# Designing a minibinder for a LeuA allosteric domain protein

The target is the 2-isopropylmalate synthase LeuA allosteric (dimerisation) domain-containing protein from a Candidatus Woesearchaeota archaeon.

Target sequence: MAEEGTMNEQNSVEESAGNIELGGKITLSGFSSVEPGKMVVVKKIIGNYVKKMEDRTENFESVIVHLKVVHNSEFEIQAKLAANGQSYNAGVTDFNLFFAISRAMDKIIGEI

Starting binder: MVTREEFRSFRENVGNLIAFAEDLVKRVERILAGERTPEAIQDVEDLLDVMGTILPMIESFVEKLRRQ

Here is the predicted structure of the unmutated complex.
């Protein structure tokens, strides 16, 4: 259910309640509180990982990355890759947003 | 004039750059130890790409200091 983001709400602006569609079937949810400067880095990291996922799967379908701030200062990332009719999921919590994303994406890549 | 918030952001950007650079060295060490594959090389290039996205933010802060 959480993987079914609502990007079709035609929300093209980063909003606290909305999903962000990056193109190429990539959806970010829960990133509304992230500073614009940090979002530039987030998008770069995710884009590089998705390119690797596309290269390592025959039937790439979608990627969803969900961010939740927990324990007042930790970033919980839940990432899902849909490819080859399968779903690959990983969750990581880290004090550093970029490492939480990178480690979650690394786990997914290790499952392909 | 720079603000406390701008300095905090600068410190975070520098800290992230340092952490990525440490990861970069580890990845290169593994390649030199025999894990040289096209995938390992691409991972290094992607890491450099991310670091290159952070560096201009650091430079922007330093330029603001120059103008004070």
């Amino acid at each position: 259910m959480a993987e079914e983001g609502t990007m079709n709400e035609q929300n093209s602006v980063e909003e606290s309640a909305g999903n962000i569609e990056l193109g190429g079937k990539i959806t970010l949810s829960g990133f509304s509180s992230v500073e614009p400067g940090k979002m530039v880095v987030v998008k770069k990291i995710i884009g590089n990982y998705v390119k690797k996922m596309e290269d390592r799967t025959e039937n790439f379908e979608s990627v969803i990355v969900h961010l939740k701030v927990v324990h007042n200062s930790e970033f919980e990332i839940q990432a899902k890759l849909a490819a080859n009719g399968q779903s690959y999921n990983a969750g990581v919590t880290d004090f550093n947003l970029f490492f939480a994303i990178s480690r979650a994406m690394d786990k997914i890549i290790g499952e392909i | 004039m720079v603000t406390r918030e701008e300095f905090r952001s600068f410190r975070e950007n520098v800290g992230n750059l340092i952490a990525f650079a440490e990861d970069l060295v580890k990845r290169v060490e593994r390649i030199l130890a025999g894990e040289r594959t096209p995938e390992a090389i691409q991972d290094v290039e992607d890491l450099l790409d991310v670091m290159g996205t952070i560096l201009p933010m650091i430079e922007s802060f330093v330029e603001k200091l120059r103008r004070q």

All structures and binding effects here are computed estimates that await experimental confirmation.

## 1. N16->E and D46->W

With N16->E in helix 1 and D46->W in helix 2, is the binder predicted to hold on as well as before?

Result: No, less well. E16 loses asparagine's hydrogen bond to target N96, while bulky W46 gives up a salt bridge with target K52 and lies against I45 and N48. The binder shifts, taking its A19 and F20 off target F99. Either substitution could be responsible. The starting design remains the template, the best design so far.

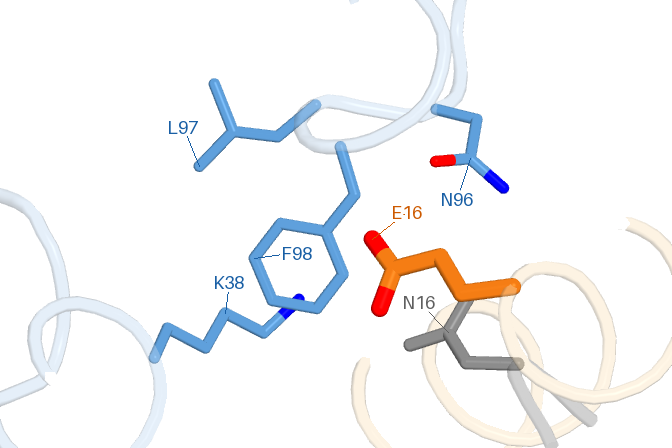
N16->E beside target K38, N96, L97 and F98, with the old side chain gray, the new one orange and the target's residues blue. In every panel, a dashed line is a polar contact in that particular model; only those that persist from model to model count as bonds in the text.

## 2. E12->K and D46->N

Is predicted binding gained or reduced with E12->K in helix 1 and D46->N?

Result: Reduced. Binder E12 pairs with target K38, whereas K12 puts positive charge beside positive charge. Neutral N46 still touches target N48 but loses the bridge to K52. Both changes plausibly cost attraction, and neither is kept.

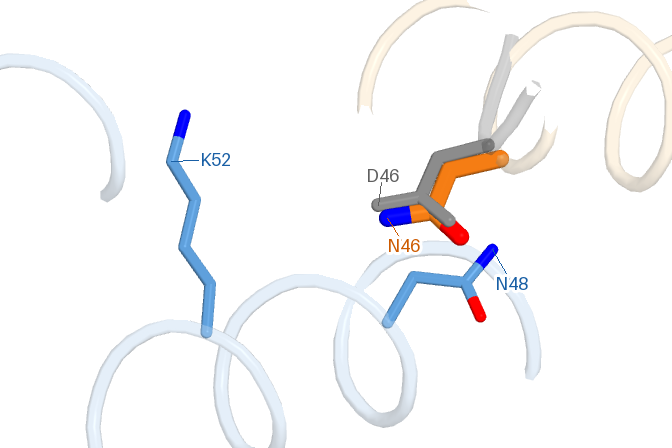
D46->N near target N48 and K52.

## 3. F20->Y and R36->A

What would you anticipate from F20->Y in helix 1 and R36->A in the binder's loop?

Result: A predicted improvement, and this variant becomes the template. Y20 keeps an aromatic ring against target F99, though it loses contact with F98. Position 36 has no lasting contact before or after, so the contacts leave the gain unexplained.

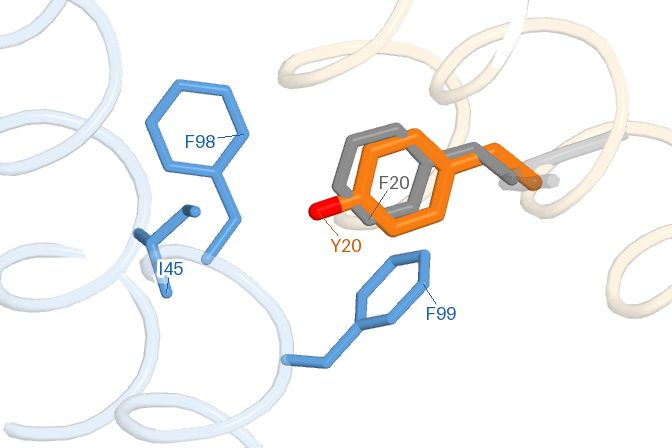
F20->Y with target I45, F98 and F99.

## 4. Y20->V and E39->V

Does the modelled hold survive Y20->V together with E39->V in helix 2?

Result: No, it is far worse, with no reliable bound arrangement. Valine is probably too short to replace the ring on target F99. Binder E39 only grazes target R56, but its share of the loss cannot be separated. The template stays.

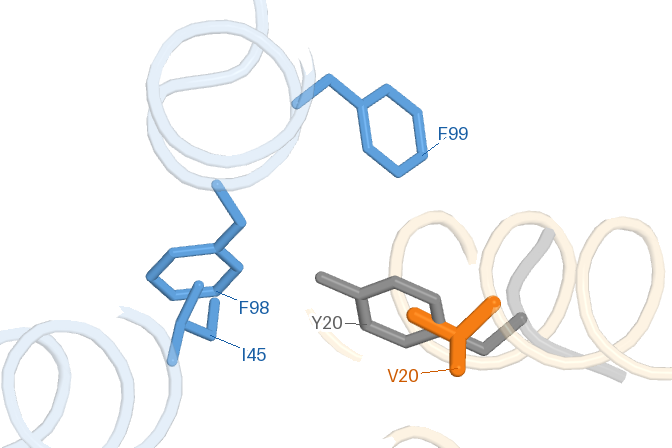
Y20->V with target I45, F98 and F99.

## 5. E12->D and E39->D

Does shortening two acids, E12->D and E39->D, raise or lower predicted binding?

Result: Neither; it is about the same. D12 preserves the salt bridge to target K38, D39 forms one with R56, and binder D46 pairs with target K52. Extra charge pairs need not bring a gain, and the template is unchanged.

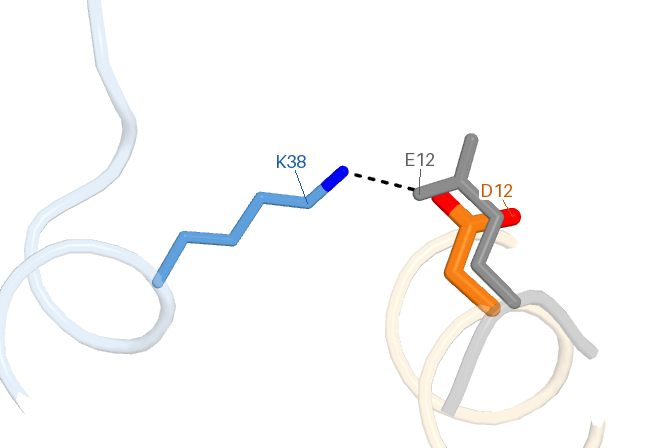
E12->D beside target K38.

## 6. M57->L

What would you expect from M57->L in helix 2?

Result: Better predicted binding, so L57 joins the template. Methionine touches target G37 and V41; leucine keeps only G37. The contacts do not explain the gain, though a less flexible hydrophobic side chain may settle more easily against the target helix.

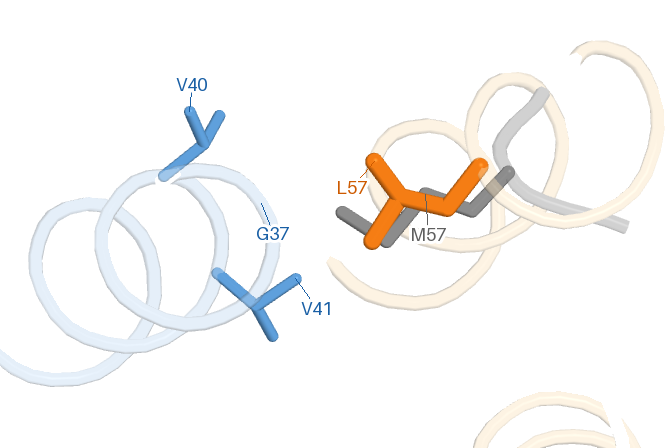
M57->L near target G37, V40 and V41.

## 7. D46->L and L57->S

Is the variant with D46->L and L57->S predicted to hold on as well as the template?

Result: No, far less well, and the model cannot place it with confidence. Leucine puts a nonpolar group by polar target N48, while small, polar serine removes the hydrophobic cover over G37. Either could hurt, and both are dropped.

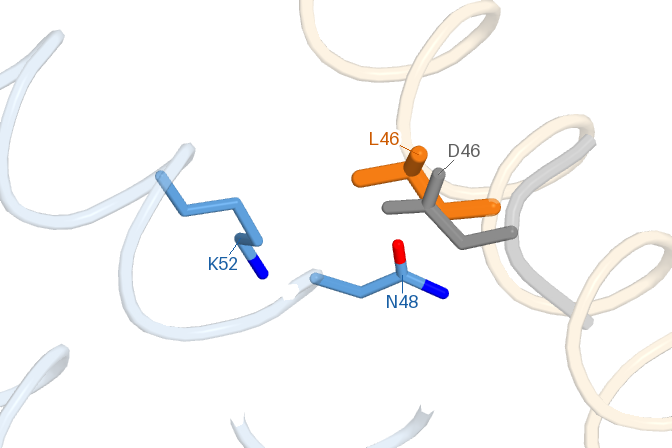
D46->L near target N48 and K52.

## 8. I54->K

Is computed binding gained or reduced with I54->K in helix 2?

Result: Greatly reduced, with no dependable binding position. I54 rests on target V41. Lysine probably forces a charge into this hydrophobic contact, on a surface already rich in lysines. The template keeps isoleucine.

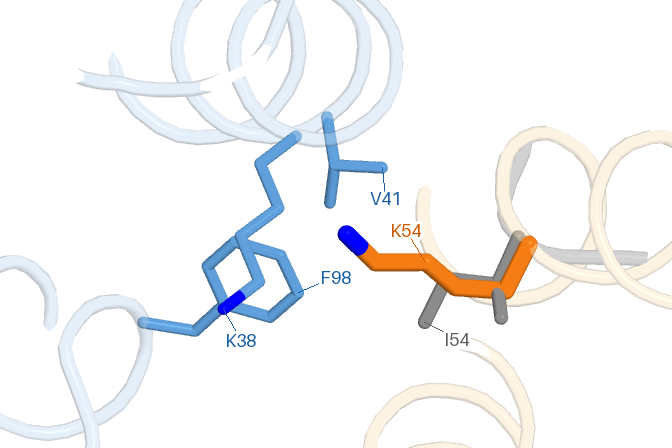
I54->K laid onto the earlier design's pose, with target K38, V41 and F98.

## 9. D23->E

If you tried D23->E in helix 1, what would you anticipate?

Result: Essentially no predicted change. Neither acid makes a lasting target contact, although binder D46 gains a bridge to target K52 elsewhere. The template keeps D23.

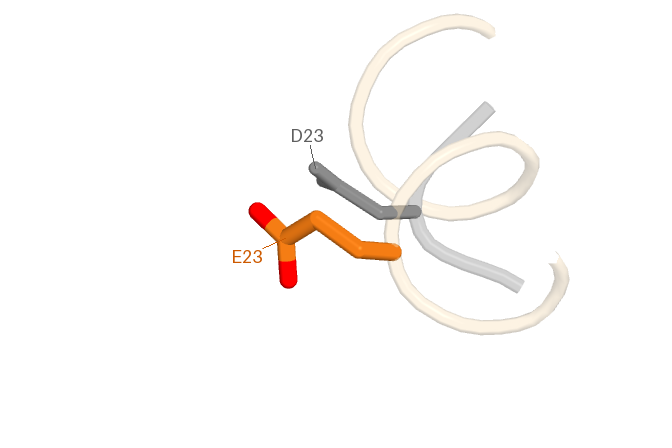
D23->E, with no target residue close enough to be drawn.

## 10. Y20->F

Does the binder keep its predicted grip with Y20->F?

Result: No, it is far weaker. Without the hydroxyl, the ring moves from target F99 to F98, the binder shifts, and its D49 loses a hydrogen bond to target N48. This suggests that tyrosine helps seat the binder and contributed to the gain in variant 3. Y20 stays.

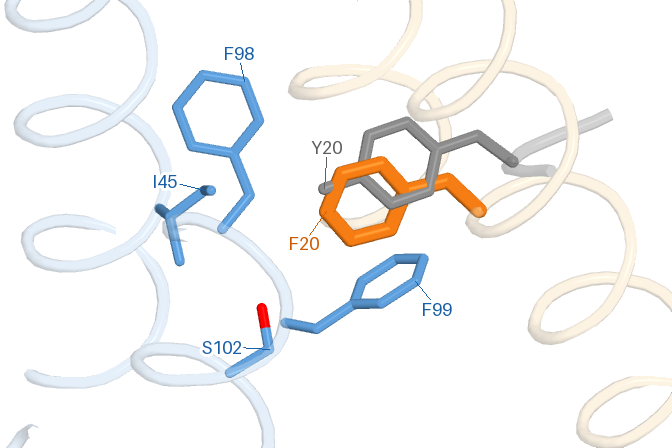
Y20->F among target I45, F98, F99 and S102.

## 11. N16->F and D49->E

Does predicted binding rise or fall with N16->F and, in helix 2, D49->E?

Result: It falls sharply. F16 spreads across target I45, N96, F98 and F99 but cannot keep the hydrogen bond to N96. E49 retains the bridge to target K44 yet loses the bond to N48. Added packing apparently cannot make up for these polar links, and neither substitution is kept.

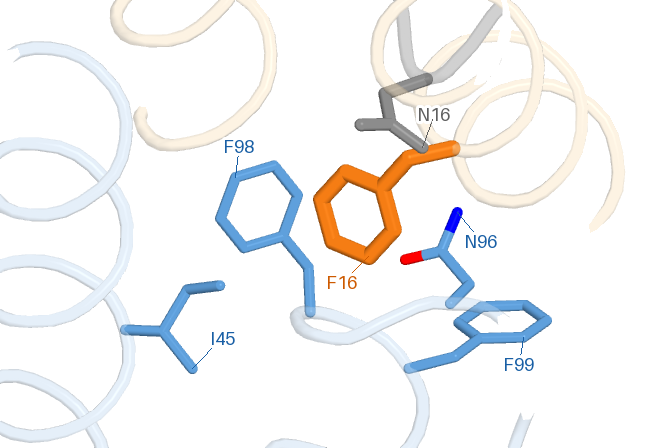
N16->F among target I45, N96, F98 and F99.

## 12. N13->D

What outcome would you expect from N13->D in helix 1?

Result: An improvement in predicted binding, giving a new template. N13 has no steady partner, but D13 forms a salt bridge with target K38, and binder S9 gains hydrogen bonds to the same lysine. Adding negative charge next to binder E12 probably anchors this part of the helix.

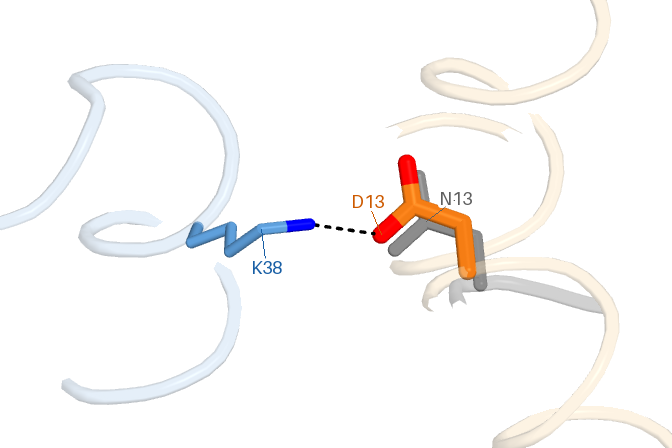
N13->D beside target K38.

## 13. N16->T and T53->F

With N16->T and, in helix 2, T53->F, is the modelled hold as good as before?

Result: No, it is weaker. T16 preserves the contacts with target N96 and F98, while the larger F53 trades target V41 for K44. Binder S9 loses hydrogen bonds, and Y20 loses a contact it now has with target F98. The ring at 53 may be too bulky, but it is not tested alone. The template stands.

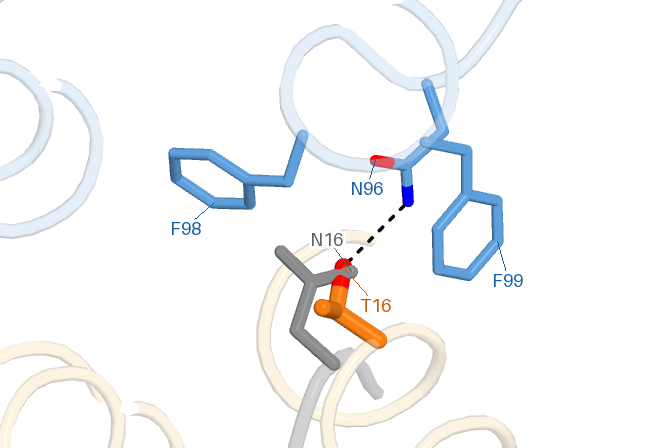
N16->T near target N96, F98 and F99.

## 14. D46->S

Is predicted binding gained or reduced with D46->S?

Result: Neither; it is about unchanged. Serine touches target N48 as aspartate does, and binder E39 picks up a bridge to target K52. Position 46 seems able to do without its charge here, but the template retains D46.

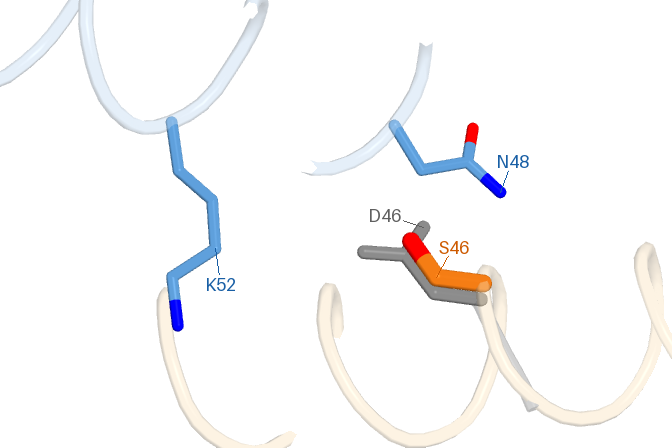
D46->S near target N48 and K52.

## 15. D46->N and D49->Q

What would you anticipate from swapping two acids for amides, D46->N and D49->Q?

Result: Essentially no predicted change, so the template stays. N46 still touches target N48. Q49 replaces the salt bridge to target K44 with a hydrogen bond and loses its bond to N48, while binder E39 pairs with target K52, perhaps compensating. Tolerance of N46 here points to K12 as the likelier problem in variant 2.

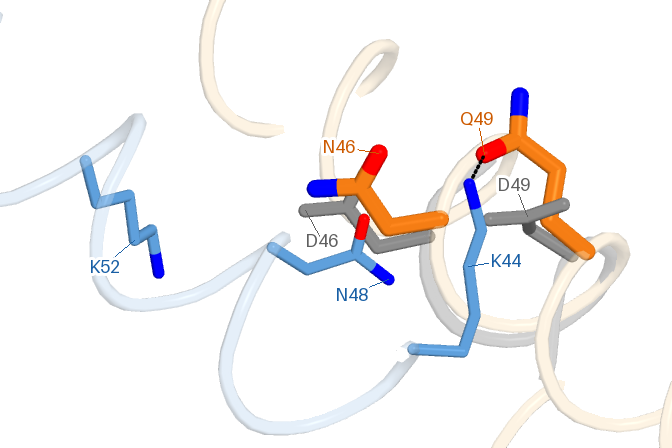
D49->Q and D46->N with target K44, N48 and K52.

## 16. N16->E and D23->E

Is the variant with N16->E and D23->E predicted to hold on as well as the template?

Result: Yes, and even better; both are carried forward. E16 exchanges the hydrogen bond to target N96 for bonds to the backbone of L97, F98 and F99. A carboxylate suits the free backbone NH groups typical of a helix's start. E23 reaches target F99, despite approaching negatively charged D106, and binder Y20 now hydrogen-bonds to target S102 and the F98 backbone.

D23->E alone was neutral earlier, which hints that E16 matters more, though the two may cooperate. E16 also appears in the weaker variant 1, so its value may depend on the rest of the binder.

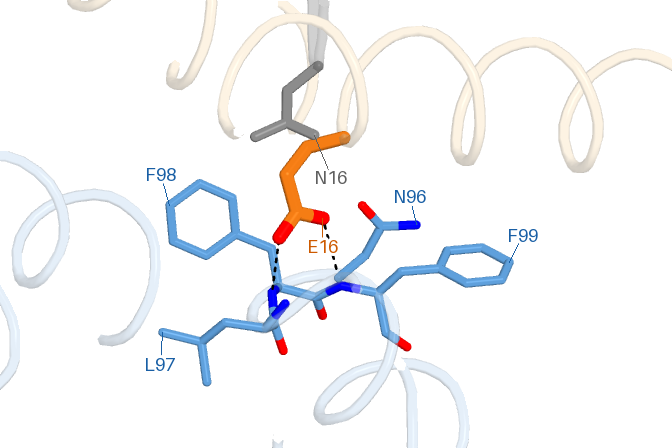
N16->E with target N96, L97, F98 and F99.

## 17. E12->N and E16->D

Does computed binding rise or fall with E12->N and E16->D?

Result: It falls a long way. N12 offers target K38 a hydrogen bond in place of a salt bridge. D16 bonds to target K38 and N96 but loses the backbone links, probably for lack of reach, and binder Y20 loses its hydrogen bonds too. Both substitutions may contribute, and neither is kept.

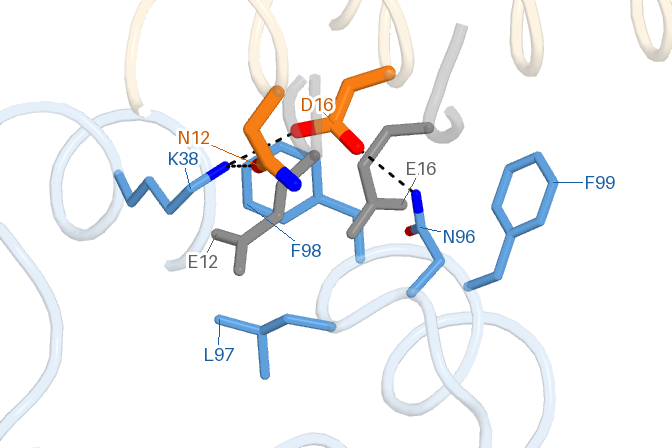
E16->D and E12->N with target K38, N96, L97, F98 and F99.

## The best design and what the target favors

Variant 16 is the best overall, with a confidently modelled interface and far better predicted binding than the start. It carries N13->D, N16->E, F20->Y, D23->E, R36->A and M57->L.

Final binder: MVTREEFRSFREDVGELIAYAEELVKRVERILAGEATPEAIQDVEDLLDVMGTILPLIESFVEKLRRQ

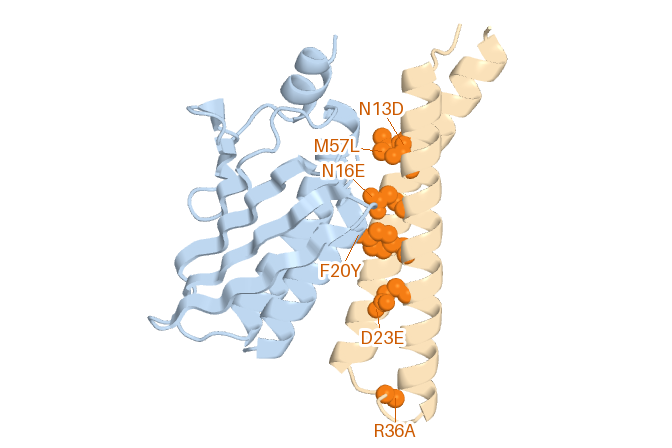
The final complex, with the target pale blue, the binder pale orange and side chains that differ from the start as orange spheres.

On binder helix 1, the predictions favor acids at 12 and 13 around target K38, supported by hydrogen bonds from binder S9. They favor glutamate at 16 to reach the target's L97 to F99 backbone, and tyrosine at 20 to lie against target F98 and F99 while bonding to S102. Binder A19 and E23 also cover target F99, and binder R27 pairs with target D106.

On helix 2, they favor aliphatic side chains: V50 on target I45, I54 on target V41 and F98, and L57 over target G37, with modestly sized T53 alongside. Binder D43, D46 and D49 meet target K52, K44 and N48, although small polar residues at 46 and glutamine at 49 appear tolerated.

The clearest things to avoid, by these predictions, are lysine at 54 and loss of the tyrosine hydroxyl at 20. Paired substitutions also argue, less directly, against positive charge at 12, aspartate or phenylalanine at 16, large nonpolar residues at 46 or 53, and serine at 57.